# Mutating a minibinder against a Cro/CI family transcriptional regulator from Moritella

The target was a Cro/CI family transcriptional regulator from Moritella.

Target sequence: MSATEVKKTNSAGRNAIVSKRINLSRAEREALVIEVTVNMLKGTMTKGEALKYLRLNLFSVNQADYAKMVGISRKVLSEIENGKGNYTEAILQKAFRPLGMVVTVMPRDLAILDKARANS

Starting binder sequence: DPEDYTILAVEAVPLGTMTAIFAIWEKDGEIHYGSLMIPSGGPDETLEWIKAFLPAFQELTEEEFREELEEARREHERLLQ

Folding the sequences together gives this model.
Amino acid sequence: MSATEVKKTNSAGRNAIVSKRINLSRAEREALVIEVTVNMLKGTMTKGEALKYLRLNLFSVNQADYAKMVGISRKVLSEIENGKGNYTEAILQKAFRPLGMVVTVMPRDLAILDKARANS
Amino acid sequence: DPEDYTILAVEAVPLGTMTAIFAIWEKDGEIHYGSLMIPSGGPDETLEWIKAFLPAFQELTEEEFREELEEARREHERLLQ
Repeated sequence: MSATEVKKTNSAGRNAIVSKRINLSRAEREALVIEVTVNMLKGTMTKGEALKYLRLNLFSVNQADYAKMVGISRKVLSEIENGKGNYTEAILQKAFRPLGMVVTVMPRDLAILDKARANS
Repeated sequence: DPEDYTILAVEAVPLGTMTAIFAIWEKDGEIHYGSLMIPSGGPDETLEWIKAFLPAFQELTEEEFREELEEARREHERLLQ
């Protein structure tokens, strides 16, 4: 999928924001989650950017609807996505839970992570 | 608003790293059918969760719903073997 776009008309136009990019296959959806995970592990994508990317490409919902879905305010969601402010771990876990993700502590050295995974 | 919906049926079909959620609900006296594909390990398919996520469901015709649910069930069985 080369172009993922959720573009709304101006405030005077209609807002057709539901269902825009949800025709992805199961394999394509899995690939999005893998891509985001790889980019976070490489340090080329922040968790906020990952949240925004998956909110738009897996669910195709705006911030207001997603915030309601996970039980946080839209302002808090916007701050998380943009890398602003401070939030409790509980709030971050709520925001990432529909994406099948957990917020946790990981080794900075990926070789240690690789060795840990090999022993599991 | 979530109280405007009445959930009539829900089935979660695990498909490996993804799970397909199928739901039937009523709004304004009309029956709706839909599905949502999420990463496995996300929220459970409780009624509260399903109601909150209905805006993200892809609405389907009844025929599409039956076909997609049957296909998902068959794929699930294949993954168990």

Every structure and binding outcome described here was computed rather than measured.

## Thr17Asn

Thr17, in a binder loop, hydrogen-bonded to the target's Glu30 and also rested against it. Mutating it to asparagine gave a predicted loss relative to the starting design, which remained the template, the best design so far.

Asn17 kept the hydrogen bond but not the packing, the binder shifted, and its Pro43 lost contact with target Arg97. Threonine's methyl group may have provided a fit that a polar amide could not.

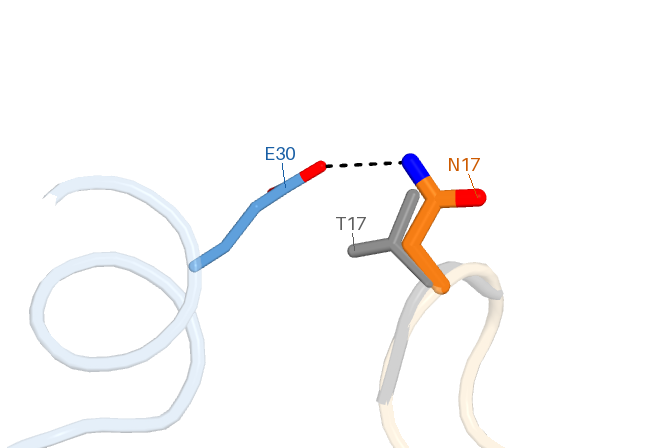
Thr17Asn beside target Glu30, with the old side chain in gray, the new one in orange and the target in blue. Here and below, any dashes link polar atoms that lie close in one sampled model; a bond that most other predictions lack is treated as absent in the text.

## Phe57Met

The binder's loop residue Phe57 had no steady contact with the target. With methionine there, the variant was expected to be a much weaker binder. It could not be placed reliably on the target. Interface contacts did not explain this, though the ring may have supported the binder's own fold.

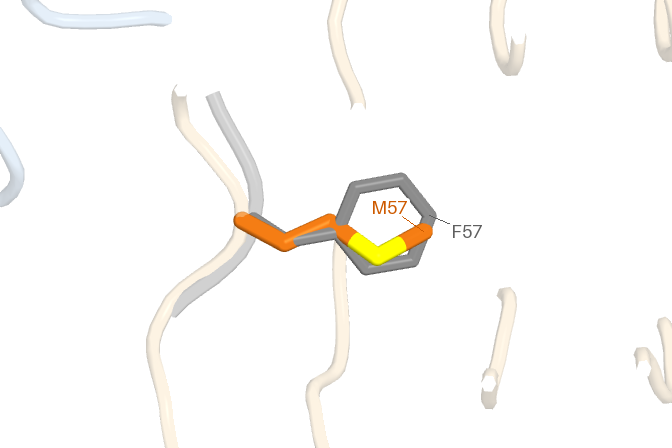
Phe57Met, overlaid on the template's pose, with no target residue near enough to draw.

## Met18Tyr

From the binder's second strand, Met18 lay against target Arg26, Arg29 and Glu30. Tyrosine in its place brought a predicted loss.

Tyr18 touched the same residues, but contacts changed elsewhere. Binder Pro39 traded target Leu58 for Pro98 and Gly100, and binder Gln58 settled against target Asn23. Meanwhile, binder Ile38 and Pro43 lost target Phe59 and Pro98, respectively. The rigid ring probably fitted less easily than flexible methionine.

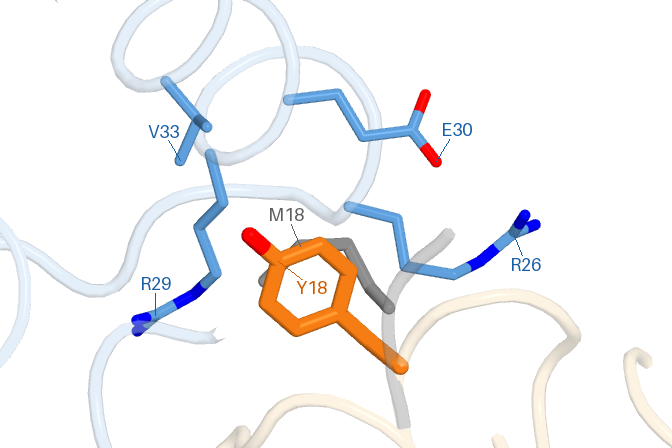
Met18Tyr with target Arg26, Arg29, Glu30 and Val33.

## Met37Glu

Met37, on the binder's third strand, leaned on target Arg26 and Arg29. Glutamate left predicted binding essentially unchanged, and the template kept methionine.

Glu37 preserved both contacts and added a salt bridge to target Arg29. The cost of stripping water from the charges may have cancelled their attraction.

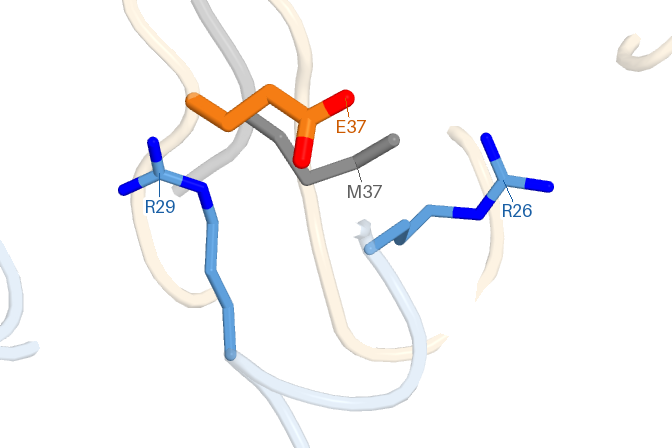
Met37Glu next to target Arg26 and Arg29.

## Phe57Thr and Gln58Arg

This variant changed neighboring binder loop residues: Phe57, which lacked a steady target partner, and Gln58, which hydrogen-bonded to target Asn23. The result was a large predicted loss.

No dependable binding arrangement emerged. Removing the ring or disturbing the hydrogen bond could each have contributed, and their effects could not be separated.

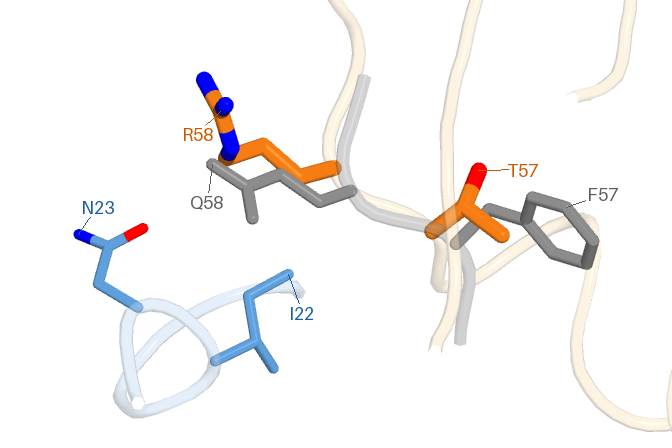
Phe57Thr and Gln58Arg, overlaid on the template's pose, near target Ile22 and Asn23.

## Pro55Glu and Phe57Tyr

Pro55, in the binder's first helix, only grazed target Val61. It became glutamate, while Phe57, without a regular target contact, became tyrosine. The pair was expected to make a far weaker binder.

The variant's position on the target was uncertain. Keeping an aromatic ring at 57 was not enough here, but the cause could have been the added hydroxyl, the replacement of proline, or both.

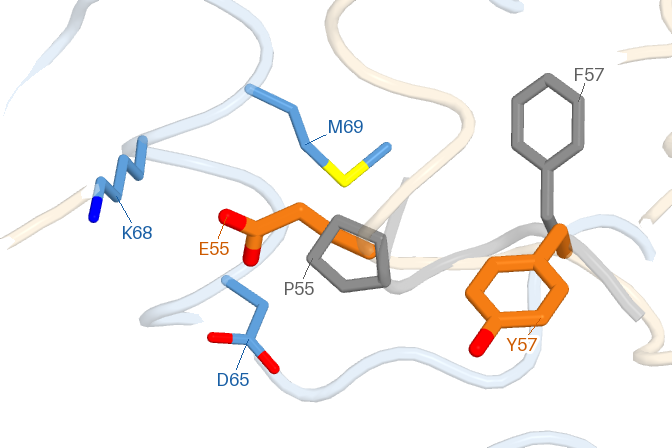
Pro55Glu and Phe57Tyr, superimposed on the template's pose, with target Asp65, Lys68 and Met69.

## Pro39Trp and Ala56Trp

Binder Pro39, on the third strand, contacted target Leu58 and Leu99, and binder Ala56, in the first helix, met target Phe59. Tryptophan at both positions produced a large predicted loss.

The modelled complex was too uncertain to give contacts. Two compact residues had become very bulky, so crowding at either site was a plausible cause.

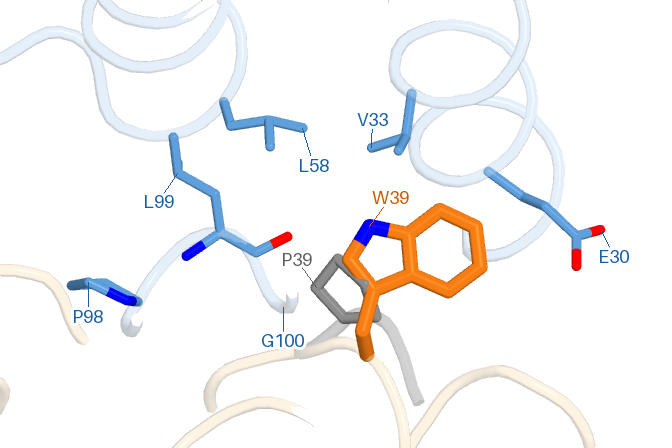
Pro39Trp among target Glu30, Val33, Leu58, Pro98, Leu99 and Gly100.

## Phe53Gln

Phe53 reached from the binder's first helix to a hydrophobic patch formed by target Phe59, Met69 and Pro98. The glutamine variant was expected to be a much weaker binder. It found no convincing placement, probably because a polar amide was a poor substitute for a ring covering nonpolar surface.

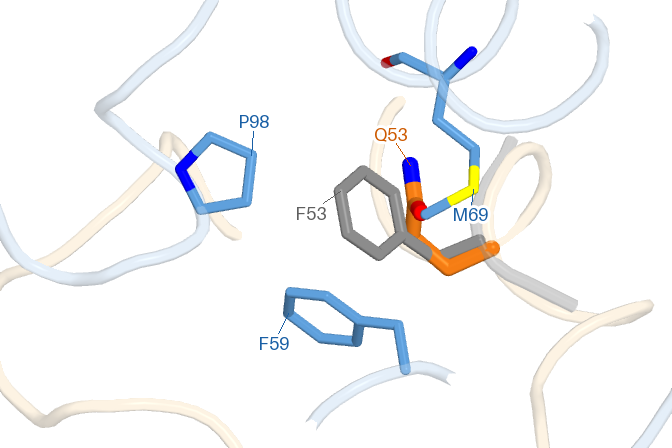
Phe53Gln, overlaid on the template's pose, with target Phe59, Met69 and Pro98.

## Phe53His

Histidine was next to replace binder Phe53 against target Phe59, Met69 and Pro98. A large predicted loss followed, again without a well-defined complex. Histidine is aromatic but smaller and more polar, which suggested that the site needed hydrophobic bulk and that a flat ring alone would not do.

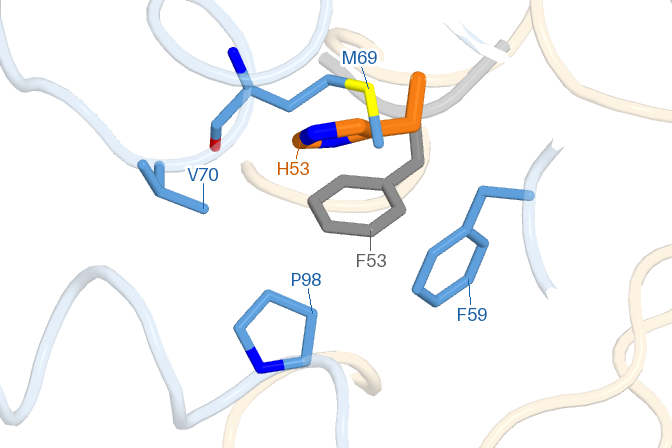
Phe53His, superimposed on the template's pose, with target Phe59, Met69, Val70 and Pro98.

## Phe53Asn and Ala56Gly

These mutations both fell in the binder's first helix, where Phe53 covered the hydrophobic patch and Ala56 touched target Phe59. Together they caused a large predicted loss.

No trustworthy pose was found. Asparagine fitted the pattern of polar replacements at 53, although glycine could also have removed a contact and loosened the helix.

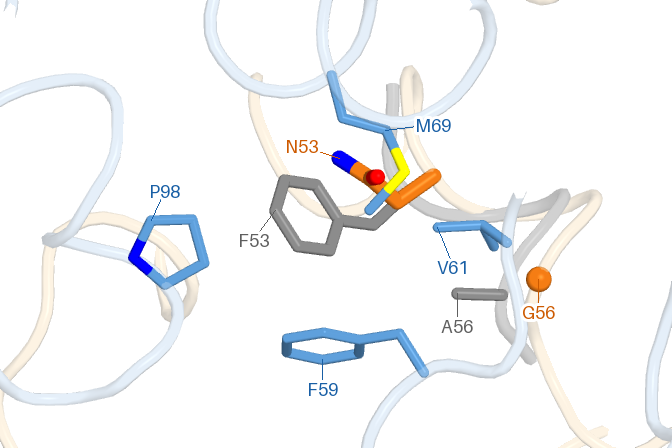
Phe53Asn and Ala56Gly, overlaid on the template's pose, with target Phe59, Val61, Met69 and Pro98.

## Glu45Tyr

Glu45 sat in a binder loop and made no lasting contact with the target. Changing it to tyrosine yielded a predicted gain, and this variant became the template.

Tyr45 had no steady partner either, and binder Pro43 lost its contact with target Pro98. The contacts did not account for the gain. An effect on loop shape or overall charge was possible.

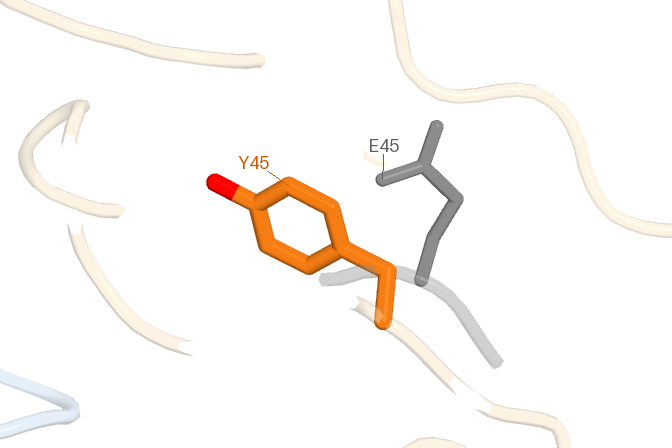
Glu45Tyr, with no target residue close enough to show.

## Ile38Lys and His76Arg

Ile38, on the binder's third strand, rested on target Phe59, whereas His76, in its second helix, had no consistent target contact. With lysine and arginine there, the variant was expected to be a stronger binder. Both mutations joined Tyr45 in the template.

Lys38 reached target Pro98 as well as Phe59, and the binder shifted, bringing its Pro55 against target Met69. Lysine's long hydrocarbon stem may have lain across the patch with its charge toward water. Neither mutation was tried alone, so the gain belonged to the pair.

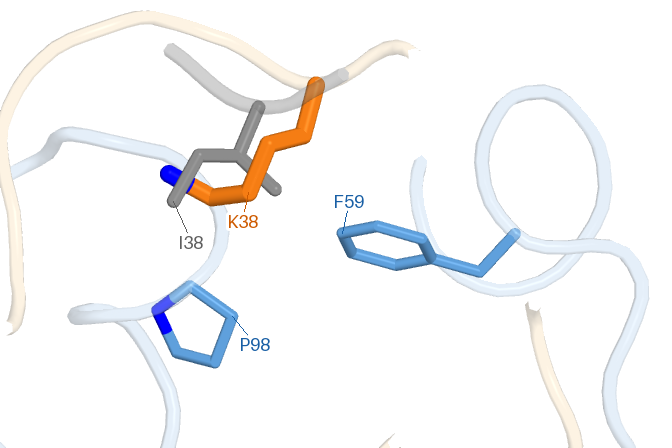
Ile38Lys beside target Phe59 and Pro98.

## Pro39Ile and Gly42Ala

Binder Pro39 nestled against target Leu58 and Leu99, while Gly42, in the following loop, brushed target Arg97 and Gly100. Replacing them with isoleucine and alanine led to a large predicted loss.

The binder no longer had a clear position on the target. Proline restricts the backbone and glycine permits unusual angles, so either mutation might have distorted this stretch.

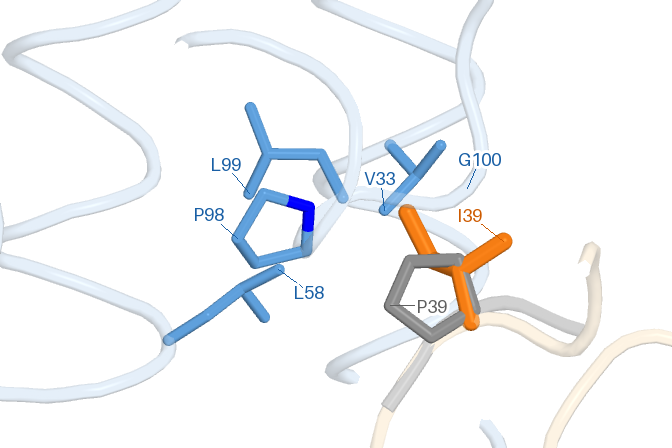
Pro39Ile with target Val33, Leu58, Pro98, Leu99 and Gly100.

## Glu67Asn

Glu67, in the binder's second helix, had no stable target partner. Asparagine made no appreciable difference to predicted binding and was not carried forward. Asn67 formed no steady contact either, consistent with a position that contributed little to the interface.

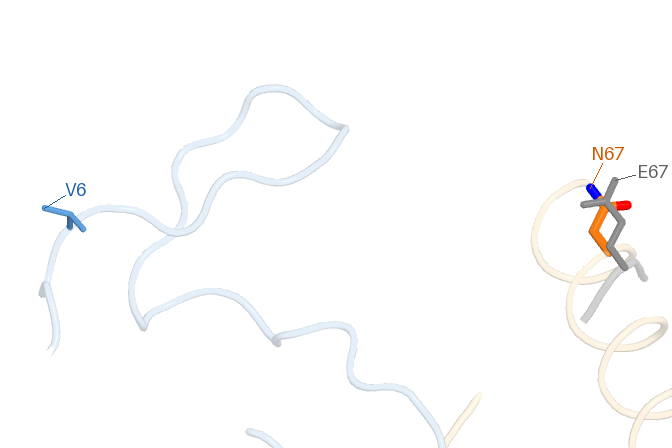
Glu67Asn with target Val6.

## Lys38Glu

The template's Lys38 lay across target Phe59 and Pro98. With its charge reversed, the variant was expected to be a much weaker binder, so lysine stayed.

Glu38 touched only Phe59, the pose moved, and binder Pro55 lost target Met69. Glutamate's shorter stem probably gave less reach and put a charge close to nonpolar surface. Uncharged isoleucine had also missed Pro98, so length and charge may both have mattered.

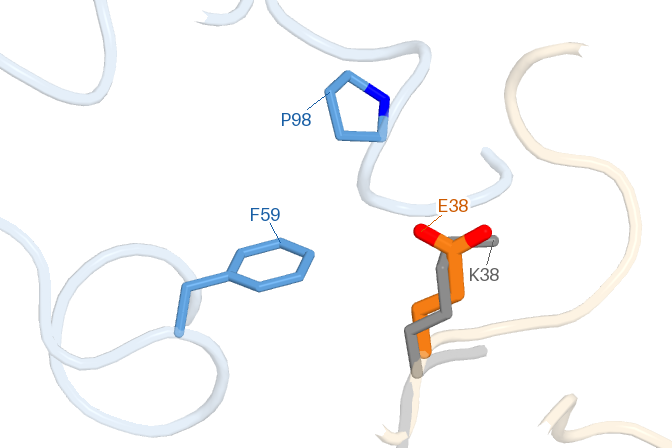
Lys38Glu next to target Phe59 and Pro98.

## Pro43Ala

In the template, the loop residue Pro43 sat against target Arg97. Alanine gave a predicted gain and was kept.

Ala43 only skimmed Arg97, but the binder shifted, and its Glu75 now pressed against target Arg26, its salt-bridge partner. Freeing the loop from proline's ring may have allowed a better overall fit.

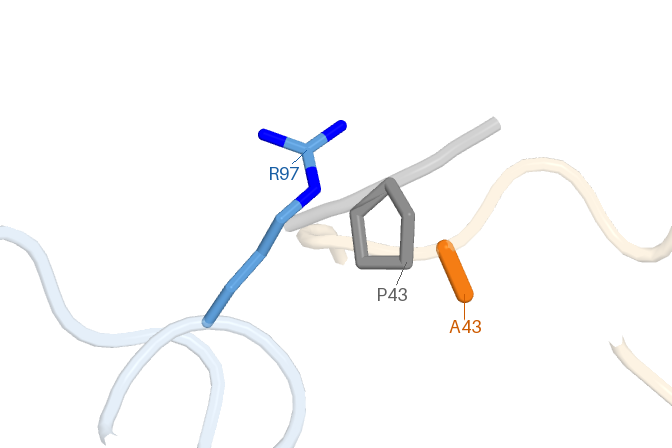
Pro43Ala beside target Arg97.

## The design with Ile38Lys, Pro43Ala, Glu45Tyr and His76Arg

The best design overall carried these four mutations and was expected to be a much stronger binder than the starting design. Its interface was modelled with confidence.

Final binder sequence: DPEDYTILAVEAVPLGTMTAIFAIWEKDGEIHYGSLMKPSGGADYTLEWIKAFLPAFQELTEEEFREELEEARRERERLLQ

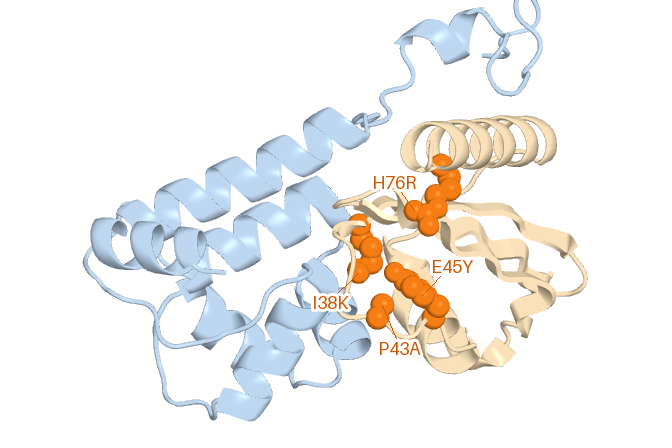
The final complex, with the target in pale blue, the binder in pale orange and the mutated side chains as orange spheres.

## What the predictions favored

The predictions favored nonpolar coverage of the target's Phe59, Met69 and Pro98, supplied in the final design by binder Leu36, Lys38, Phe53, Pro55 and Ala56. Single mutations gave the clearest evidence: position 53 preferred phenylalanine to polar residues, and position 38 strongly preferred lysine to glutamate. Nearby, binder Pro39 covered target Leu58 and Leu99, and the backbone of binder Gly42 hydrogen-bonded to target Arg97. That binder loop did better with alanine at 43 and tyrosine at 45.

A second area centered on target Arg26, Arg29 and Glu30. Binder Met18 and Met37 lay along it, with flexible methionine preferred to tyrosine at 18 and no predicted benefit from a salt bridge at 37. Target Arg26 also engaged the backbone of binder Leu15 and the charge of binder Glu75. Binder Thr17 offered target Glu30 both packing and a hydrogen bond, and binder Gln58 hydrogen-bonded to target Asn23.

The predictions argued against polar residues at binder position 53, glutamate at 38, and replacing binder Phe57, despite its lack of steady target contact. Larger side chains at 39, 42 and 56 also looked risky, although that evidence came only from paired mutations.